The target is a type 11 methyltransferase from Sulfolobaceae: MEVRVTDEELKVVYDDIPKSYDRANRLMSFNQDVKWRAELVKSILTFNSSPKTVLDVASGKGELSYVFKKFKKDVEPILLDYSENMLESSLINGERVQGSFDALPFRDDVFDVVMSSFALHASDDIEKAVKEMARVSKGLVGFIAMGKPDSKVKRLYLGIYLHFIMPYISFLAGGRPRDYKFIFYIFKKLYPNSFYKSLFSKLLQVMIYKEKSLNLFYFVIGNKLQKRS

The starting binder is a nanobody (VHH): DVQLVESGGGSVQAGGSLRLSCAASGRIDSNDYIAWFRQAPGKEREFVVAIDWSGGGTSYADSVKGRFTISVDNAKDTVYLQMNSLKPEDTAVYYCAANDGFNVRPEGWDYWGLGTQVTVSS

Modelled complex:
Amino acid sequence: MEVRVTDEELKVVYDDIPKSYDRANRLMSFNQDVKWRAELVKSILTFNSSPKTVLDVASGKGELSYVFKKFKKDVEPILLDYSENMLESSLINGERVQGSFDALPFRDDVFDVVMSSFALHASDDIEKAVKEMARVSKGLVGFIAMGKPDSKVKRLYLGIYLHFIMPYISFLAGGRPRDYKFIFYIFKKLYPNSFYKSLFSKLLQVMIYKEKSLNLFYFVIGNKLQKRS
Amino acid sequence: DVQLVESGGGSVQAGGSLRLSCAASGRIDSNDYIAWFRQAPGKEREFVVAIDWSGGGTSYADSVKGRFTISVDNAKDTVYLQMNSLKPEDTAVYYCAANDGFNVRPEGWDYWGLGTQVTVSS
Repeated sequence: MEVRVTDEELKVVYDDIPKSYDRANRLMSFNQDVKWRAELVKSILTFNSSPKTVLDVASGKGELSYVFKKFKKDVEPILLDYSENMLESSLINGERVQGSFDALPFRDDVFDVVMSSFALHASDDIEKAVKEMARVSKGLVGFIAMGKPDSKVKRLYLGIYLHFIMPYISFLAGGRPRDYKFIFYIFKKLYPNSFYKSLFSKLLQVMIYKEKSLNLFYFVIGNKLQKRS
Repeated sequence: DVQLVESGGGSVQAGGSLRLSCAASGRIDSNDYIAWFRQAPGKEREFVVAIDWSGGGTSYADSVKGRFTISVDNAKDTVYLQMNSLKPEDTAVYYCAANDGFNVRPEGWDYWGLGTQVTVSS
């Protein structure tokens, strides 16, 4: 069948996930965020089974890299995040770089894999961020991020969920409701997924494109475009 | 569940044209993709082209770009592959596939037709 995370592989990841796990991503994904990170990593590895250099862009606490290391124990992804606090709270011992995903502090063609999860939707310029990810990659770029359904009915349903329901659930679970108001604000400002699908197809040779969770998220793997084409 | 039936295969001289059809039945929505793959004897099944069901997003393998054109007729639930300037290396069984996402690899597709033979003689 298609590249999917098996139940046994998922169990290994869940059993080892630290408590510092990002609750916002969990709520937005309806508890599927770990599974989707595992699917992203596993899908990347079908295109490069032995990467040596990996960059985790907008890594947060390294949640994606933590999952990556469950599949490739001997590879230490480099973590890049704007937030110094996130890097200090890292789930893995890899090298940490403070930086912006709009201007990555690396030369062209450094990394076998450049990946990101649940972060690109916060960028002021998603096109520039993806161009930078492609620039520093030797070929592979993979990411999952929040988008916006093309369906107006789904937008309304998700809008109600993100604006009213999710902050309430977060408050009951001990979270800060104000941390969630920006998620709805971001959602309102995003273009429909068809816009991003078209954009990514111009920036990458897209090899995988999927939408998840009522089309709330897009999941993309691509190669950087050939310079002579 | 989606069922896919290919038709339009046959034999043609190099430089000729053929038009393949993939008739889809069952549940199809605007986020679904239809693709053509092909398999020559002794080779792995390879990606040829994909289109989303709305007709907007197309992706072609480099080896067929400019020669093959994919289109969707939503009224007939059918996808067409127009193959022009055919070469002997295009000889293969052509398979139609469907999925709720795009993937260049055959493993990423849930639904398959039985295939139609295309033979291009020199």

The site centres on a target strand, Q205 to K210, whose middle is largely hydrophobic. Helices contribute T46, F47 and a polar stretch that includes K197, while M1 and E2 lie in a loop. Numbering is sequential along each chain and follows no antibody scheme. All structures and outcomes here are computed rather than measured, with the effect of each substitution inferred from a predicted interface.

The binder's CDR3 loop lies along the strand, where F102 and V104 form backbone hydrogen bonds with target Y209 and M207, respectively. Further along the loop, R105 meets target T46 and F47, and E107 and D110 reach the target's N terminus. Binder Y33 in CDR1 and D52 in CDR2 engage target K197. Each design is compared with the parent sequence, meaning the best one so far.

## Design 1: G101->I + D110->K

The interaction made by the G101->I + D110->K variant is predicted to lose much of its strength against the parent sequence. In the parent's CDR3, G101 only grazes target Y209 and K210, and D110 rests against target M1. Isoleucine adds branched bulk and restricts the backbone, while lysine reverses a charge. The variant cannot be placed reliably on the target, and the two effects cannot be separated.

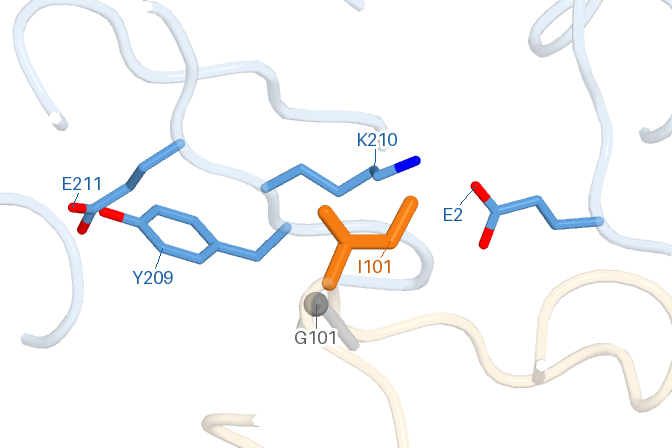
G101->I is overlaid on the parent's pose, with the old residue in gray, the new side chain in orange and target E2, Y209, K210 and E211 in blue. In every panel, a dashed line is a polar contact in that particular model; some don't hold up in repeat predictions, and the text doesn't count them.

## Design 2: G101->D + G108->P

G101->D + G108->P against the parent sequence gives a large advantage in predicted binding to the parent. Both CDR3 glycines make only glancing contact, G101 with target Y209 and K210, and G108 with target E2. Aspartate might seem a natural partner for the lysine, but no dependable complex emerges. Either substitution could disturb the shape of the loop, since both reduce backbone freedom.

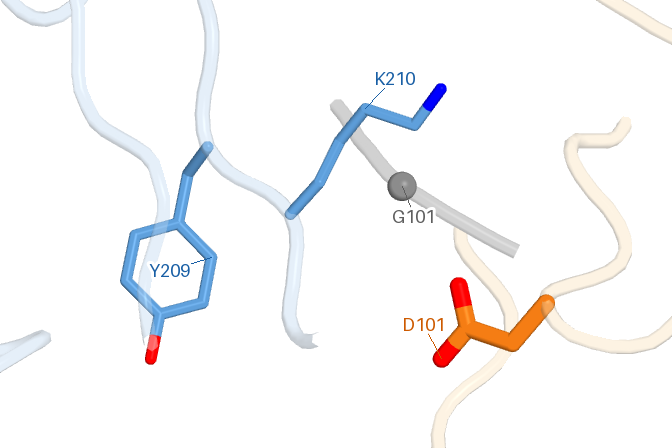
G101->D is overlaid on the parent's pose beside target Y209 and K210.

## Design 3: N103->R

N103->R makes predicted binding much weaker. Binder N103 lies against target I208, between the CDR3 residues that pair with the strand. A long, charged arginine may be hard to accommodate so close to that hydrophobic surface, although the variant's placement is too uncertain to show a particular clash.

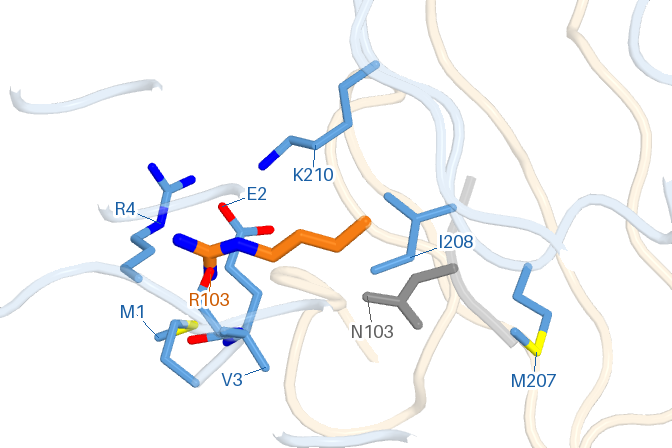
N103->R is superposed on the parent's pose among target M1 to R4, M207, I208 and K210.

## Design 4: E107->L

The E107->L variant looks like a far worse binder than the parent sequence in the prediction. E107 in CDR3 forms a backbone hydrogen bond with target E2, which leucine could in principle keep, so that contact does not explain the loss. The variant has no well-defined binding position. Possibly a hydrophobic side chain is ill suited to this part of the loop.

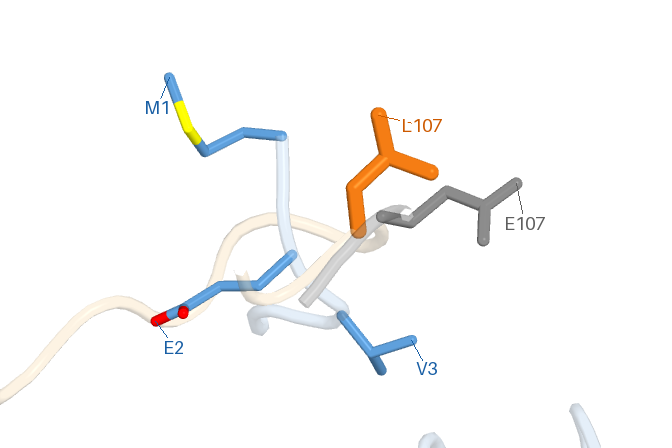
E107->L is overlaid on the parent's pose near target M1, E2 and V3.

## Design 5: Y33->F

The modelled interaction of the Y33->F variant loses strength against the parent sequence. Removing the hydroxyl from this CDR1 residue ends its hydrogen bond to target K197, and the ring settles against target Y209. Binder N31 also loses its hydrogen bond to target N215. Binder R105 gains a hydrogen bond to target T46, and binder E107 gains contact with target M1, but these apparently do not compensate.

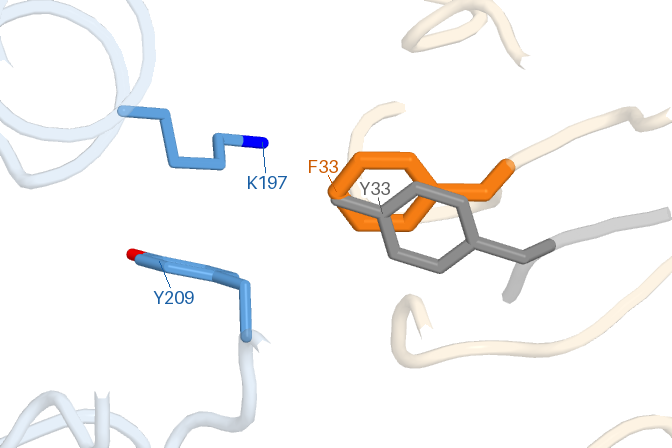
Y33->F is shown with target K197 and Y209.

## Design 6: F102->Y + N103->T

Between F102->Y + N103->T and the parent sequence, computed binding heavily favors the parent. Binder F102 covers target V206, M207 and I208, and binder N103 also leans on I208. The substitutions bring a hydroxyl to this hydrophobic patch and a branched side chain next to it. Either might upset the fit along the strand, but there is no trustworthy complex to show how.

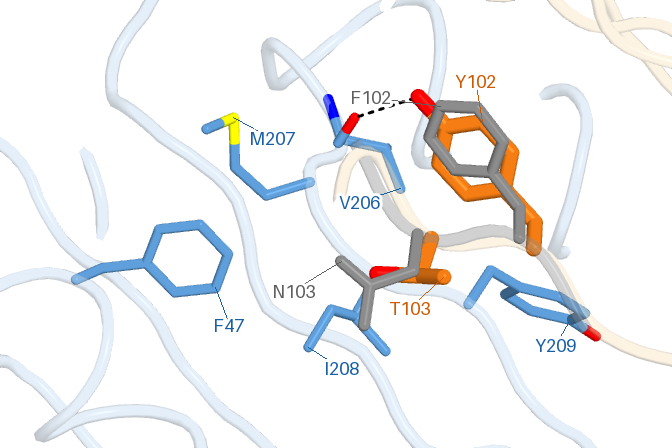
F102->Y + N103->T is shown with target F47 and V206 to Y209.

## Design 7: F102->Y + N103->S

F102->Y + N103->S is expected to make binding much weaker. The same contacts with target V206 to I208 are at stake, and the binder's placement is again uncertain. Serine is small and unbranched, so branching at binder position 103 cannot account for both results. The shared tyrosine, the loss of asparagine or the two together may be responsible.

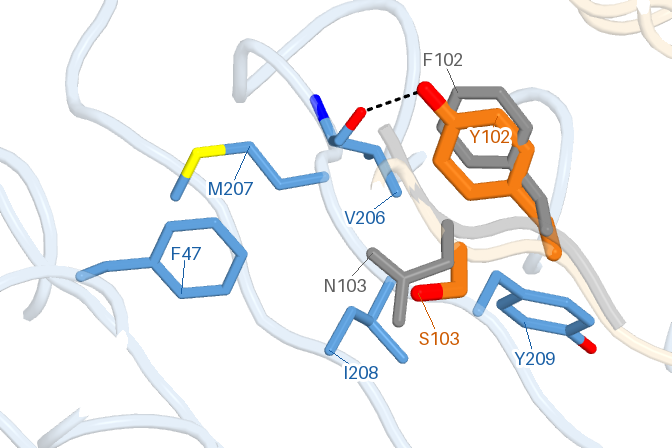
F102->Y + N103->S is shown with target F47 and V206 to Y209.

## Design 8: Y33->P + G101->F

As modelled, the Y33->P + G101->F variant looks like a much worse binder than the parent sequence. Proline removes the CDR1 side chain that bonds to target K197 and constrains the backbone. Phenylalanine puts a large ring where the CDR3 glycine just brushes target Y209 and K210. Both are plausible disruptions, and no reliable arrangement is found for the variant.

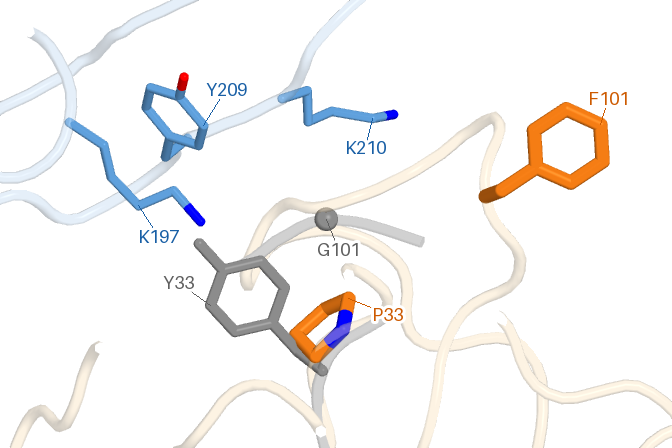
Y33->P + G101->F is superposed on the parent's pose with target K197, Y209 and K210.

## Design 9: Y33->R

The predicted interaction of the Y33->R variant loses a great deal of strength against the parent sequence. A neutral hydrogen-bond partner of target K197 becomes a positive side chain. Repulsion from the lysine, or competition with it for binder D52, is a reasonable inference, though the variant's contacts cannot be established.

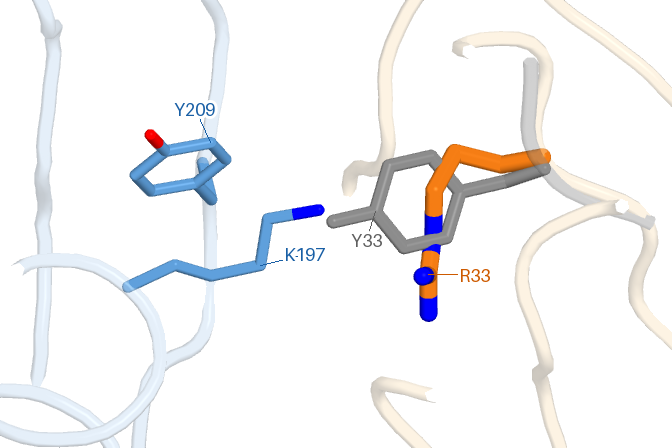
Y33->R is overlaid on the parent's pose beside target K197 and Y209.

## Design 10: G57->F

G57->F against the parent sequence gives the advantage in predicted binding to the variant. G57 in CDR2 has no consistent contact with the target, whereas phenylalanine lies against target K197. Lysine has a long hydrocarbon stem beneath its charged tip, and covering it with a ring probably adds useful nonpolar contact. The gain comes despite the loss of the hydrogen bond from binder N31 to target N215. G57->F is carried forward.

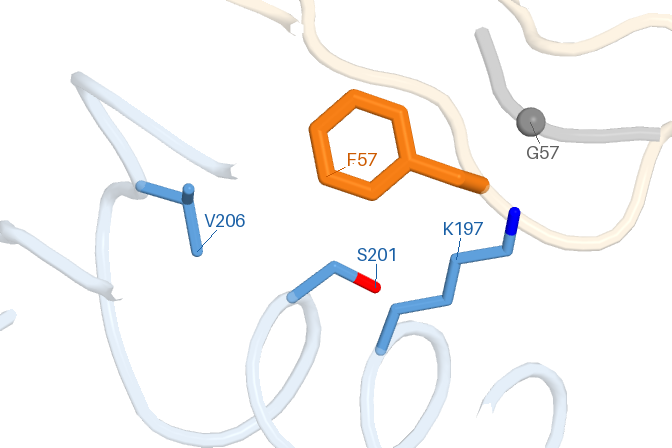
G57->F is shown with target K197, S201 and V206.

## Design 11: G101->S + F102->L

G101->S + F102->L makes computed binding weaker than that of the new parent sequence. Serine makes fuller contact with target K210 than glycine does. Leucine retains the phenylalanine's contacts with target V206 and M207 and its backbone bond to target Y209, and binder S59 gains a hydrogen bond to the backbone of target V206. These contacts do not explain the decline. Leucine may cover the strand less well than a broad ring, but its effect is not isolated.

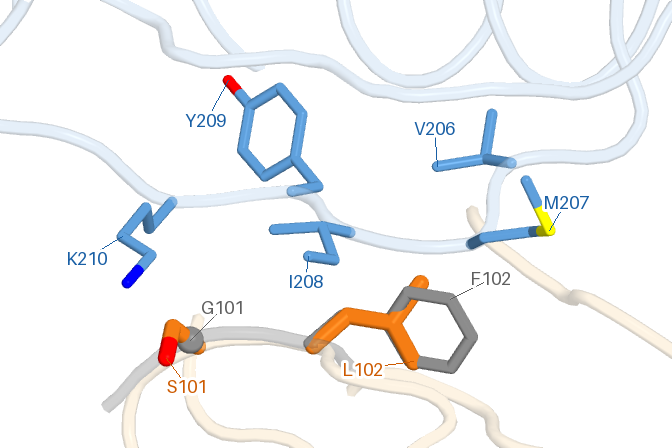
G101->S + F102->L is shown along target V206 to K210.

## Design 12: Y33->F

The Y33->F variant is predicted to be a far better binder than the parent sequence. The hydroxyl's bond to target K197 disappears as in design 5, but the ring now rests against both K197 and target Y209. Binder N31 also gains hydrogen bonds to target D150 and K197.

The only sequence difference from design 5 is binder F57, so the value of Y33->F depends on that residue. The two rings may together enclose the lysine's stem well enough to outweigh the lost bond. Y33->F joins G57->F in the parent sequence.

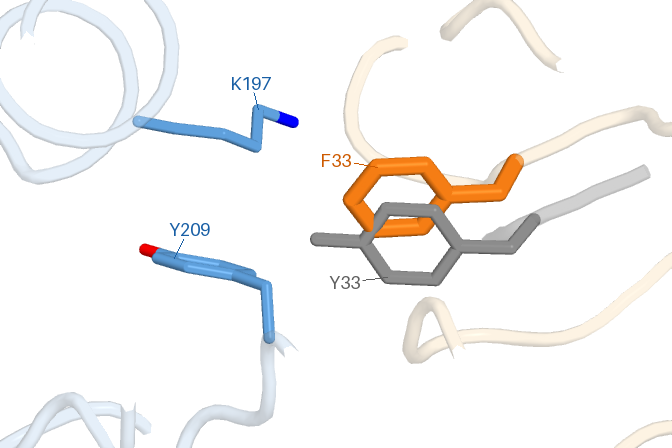
Y33->F is shown beside target K197 and Y209.

## Design 13: N31->V + S59->G

The computed interaction of the N31->V + S59->G variant loses strength sharply against the parent sequence. In the parent, N31 in CDR1 hydrogen-bonds to target D150 and K197, and S59 in CDR2 to target Q205. Neither valine nor glycine can form side-chain hydrogen bonds, and the variant has no convincing position on the target. Lost polar contacts or altered loop shape at either position could be the cause.

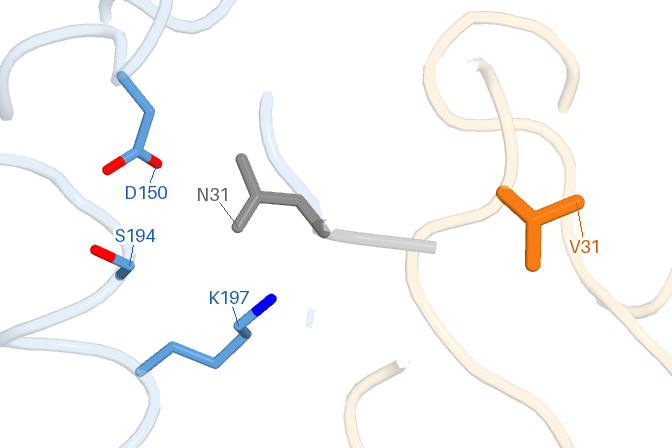
N31->V is overlaid on the parent's pose with target D150, S194 and K197.

## Design 14: G101->N + D110->K

Between G101->N + D110->K and the parent sequence, modelled binding favors the variant. Asparagine lies against target K210, which glycine only grazes, while binder position 110 has no consistent target contact before or after. Binder D32 gains a salt bridge to target K197, and binder S59 bonds to the backbone of target V206. Binder N31 loses its bonds to target D150 and K197, which therefore seem dispensable here.

Asparagine tolerates some backbone conformations otherwise typical of glycine, so it may add contact without distorting the loop. An indirect effect of the charge reversal is also possible. Design 1 shares D110->K but has a different parent, so it cannot settle the credit. Both substitutions are carried forward.

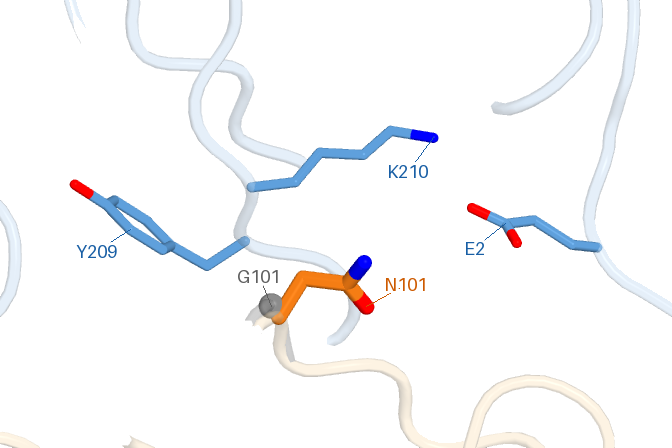
G101->N is shown with target E2, Y209 and K210.

## Design 15: D52->N

D52->N makes predicted binding weaker. D52 in CDR2 sits against target K197 and forms a salt bridge with it. Asparagine hardly reaches the lysine, and the salt bridge from binder D32 is lost too. Because aspartate and asparagine are nearly the same size, the negative charge is probably what matters.

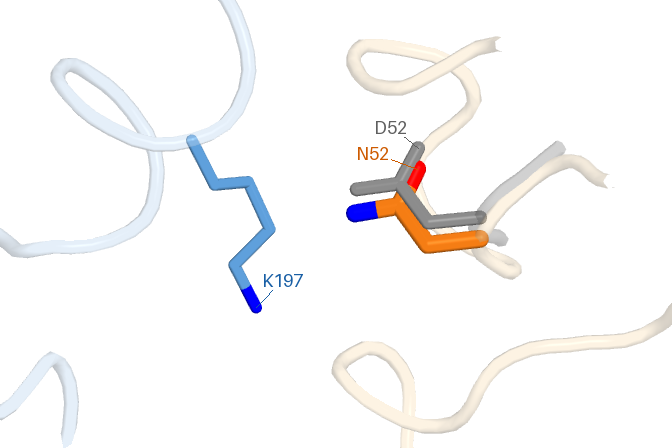
D52->N is shown with target K197.

## Design 16: F102->Y

In the prediction, the F102->Y variant looks like a worse binder than the parent sequence. Tyrosine keeps the contacts with target V206 to I208 and the backbone bond to target Y209, while adding packing against Y209 and a hydrogen bond to the backbone of V206. However, binder S59 trades its own bond to that backbone for one to target Q205, and binder D32 loses its salt bridge to target K197. The hydroxyl may merely displace an existing partner while paying the cost of leaving water.

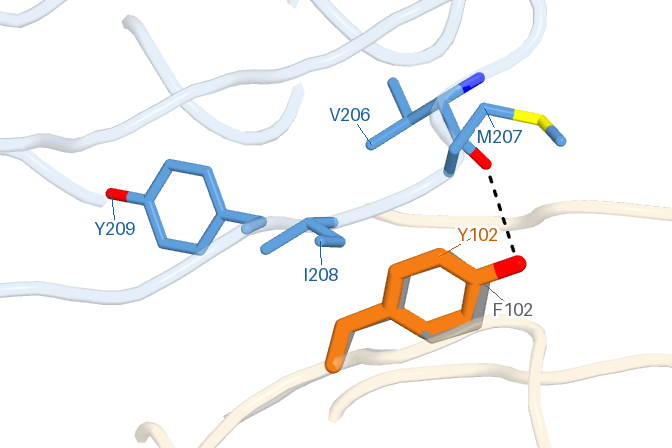
F102->Y is shown along target V206 to Y209.

## The resulting sequence

The best overall is design 14, which carries Y33->F + G57->F + G101->N + D110->K and is predicted to bind far better than the start, with a confidently modelled interface: DVQLVESGGGSVQAGGSLRLSCAASGRIDSNDFIAWFRQAPGKEREFVVAIDWSGGFTSYADSVKGRFTISVDNAKDTVYLQMNSLKPEDTAVYYCAANDNFNVRPEGWKYWGLGTQVTVSS

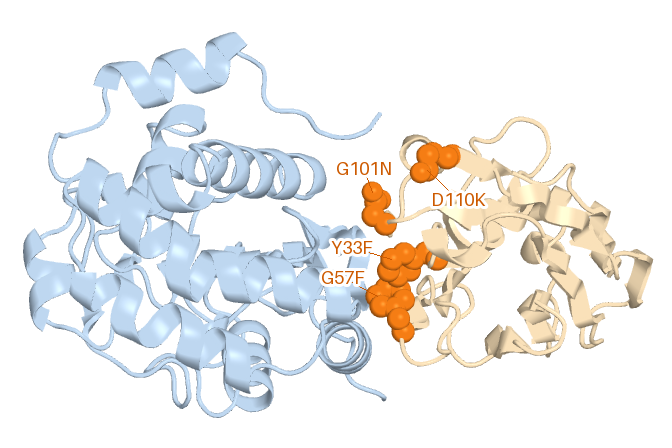
The whole final complex is shown with the target in pale blue, the binder in pale orange and the side chains that differ from the start as orange spheres.

## What the target asks of a binder

The predictions favor a CDR3 that pairs with the target strand through its backbone and covers it with nonpolar side chains. Binder F102 lies over target V206 to I208, and binder V104 against target F47 and M207. Modest polar residues accompany them, with binder N101 at target K210 and binder N103 at target I208. Binder R105 and E107 extend the interface to target T46 and M1, respectively.

Around target K197, the predictions favor both nonpolar cover and negative charge: phenylalanines at binder positions 33 and 57, and aspartates at 32 and 52. F33 is preferred to tyrosine only when F57 is present.

They disfavor arginine at binder position 33 or 103, leucine at 107, neutral asparagine at 52 and tyrosine at 102. Bulky hydrophobic residues or aspartate at 101, proline at 33 or 108, G101->S + F102->L and N31->V + S59->G also call for caution, although the evidence against each substitution comes only from pairs.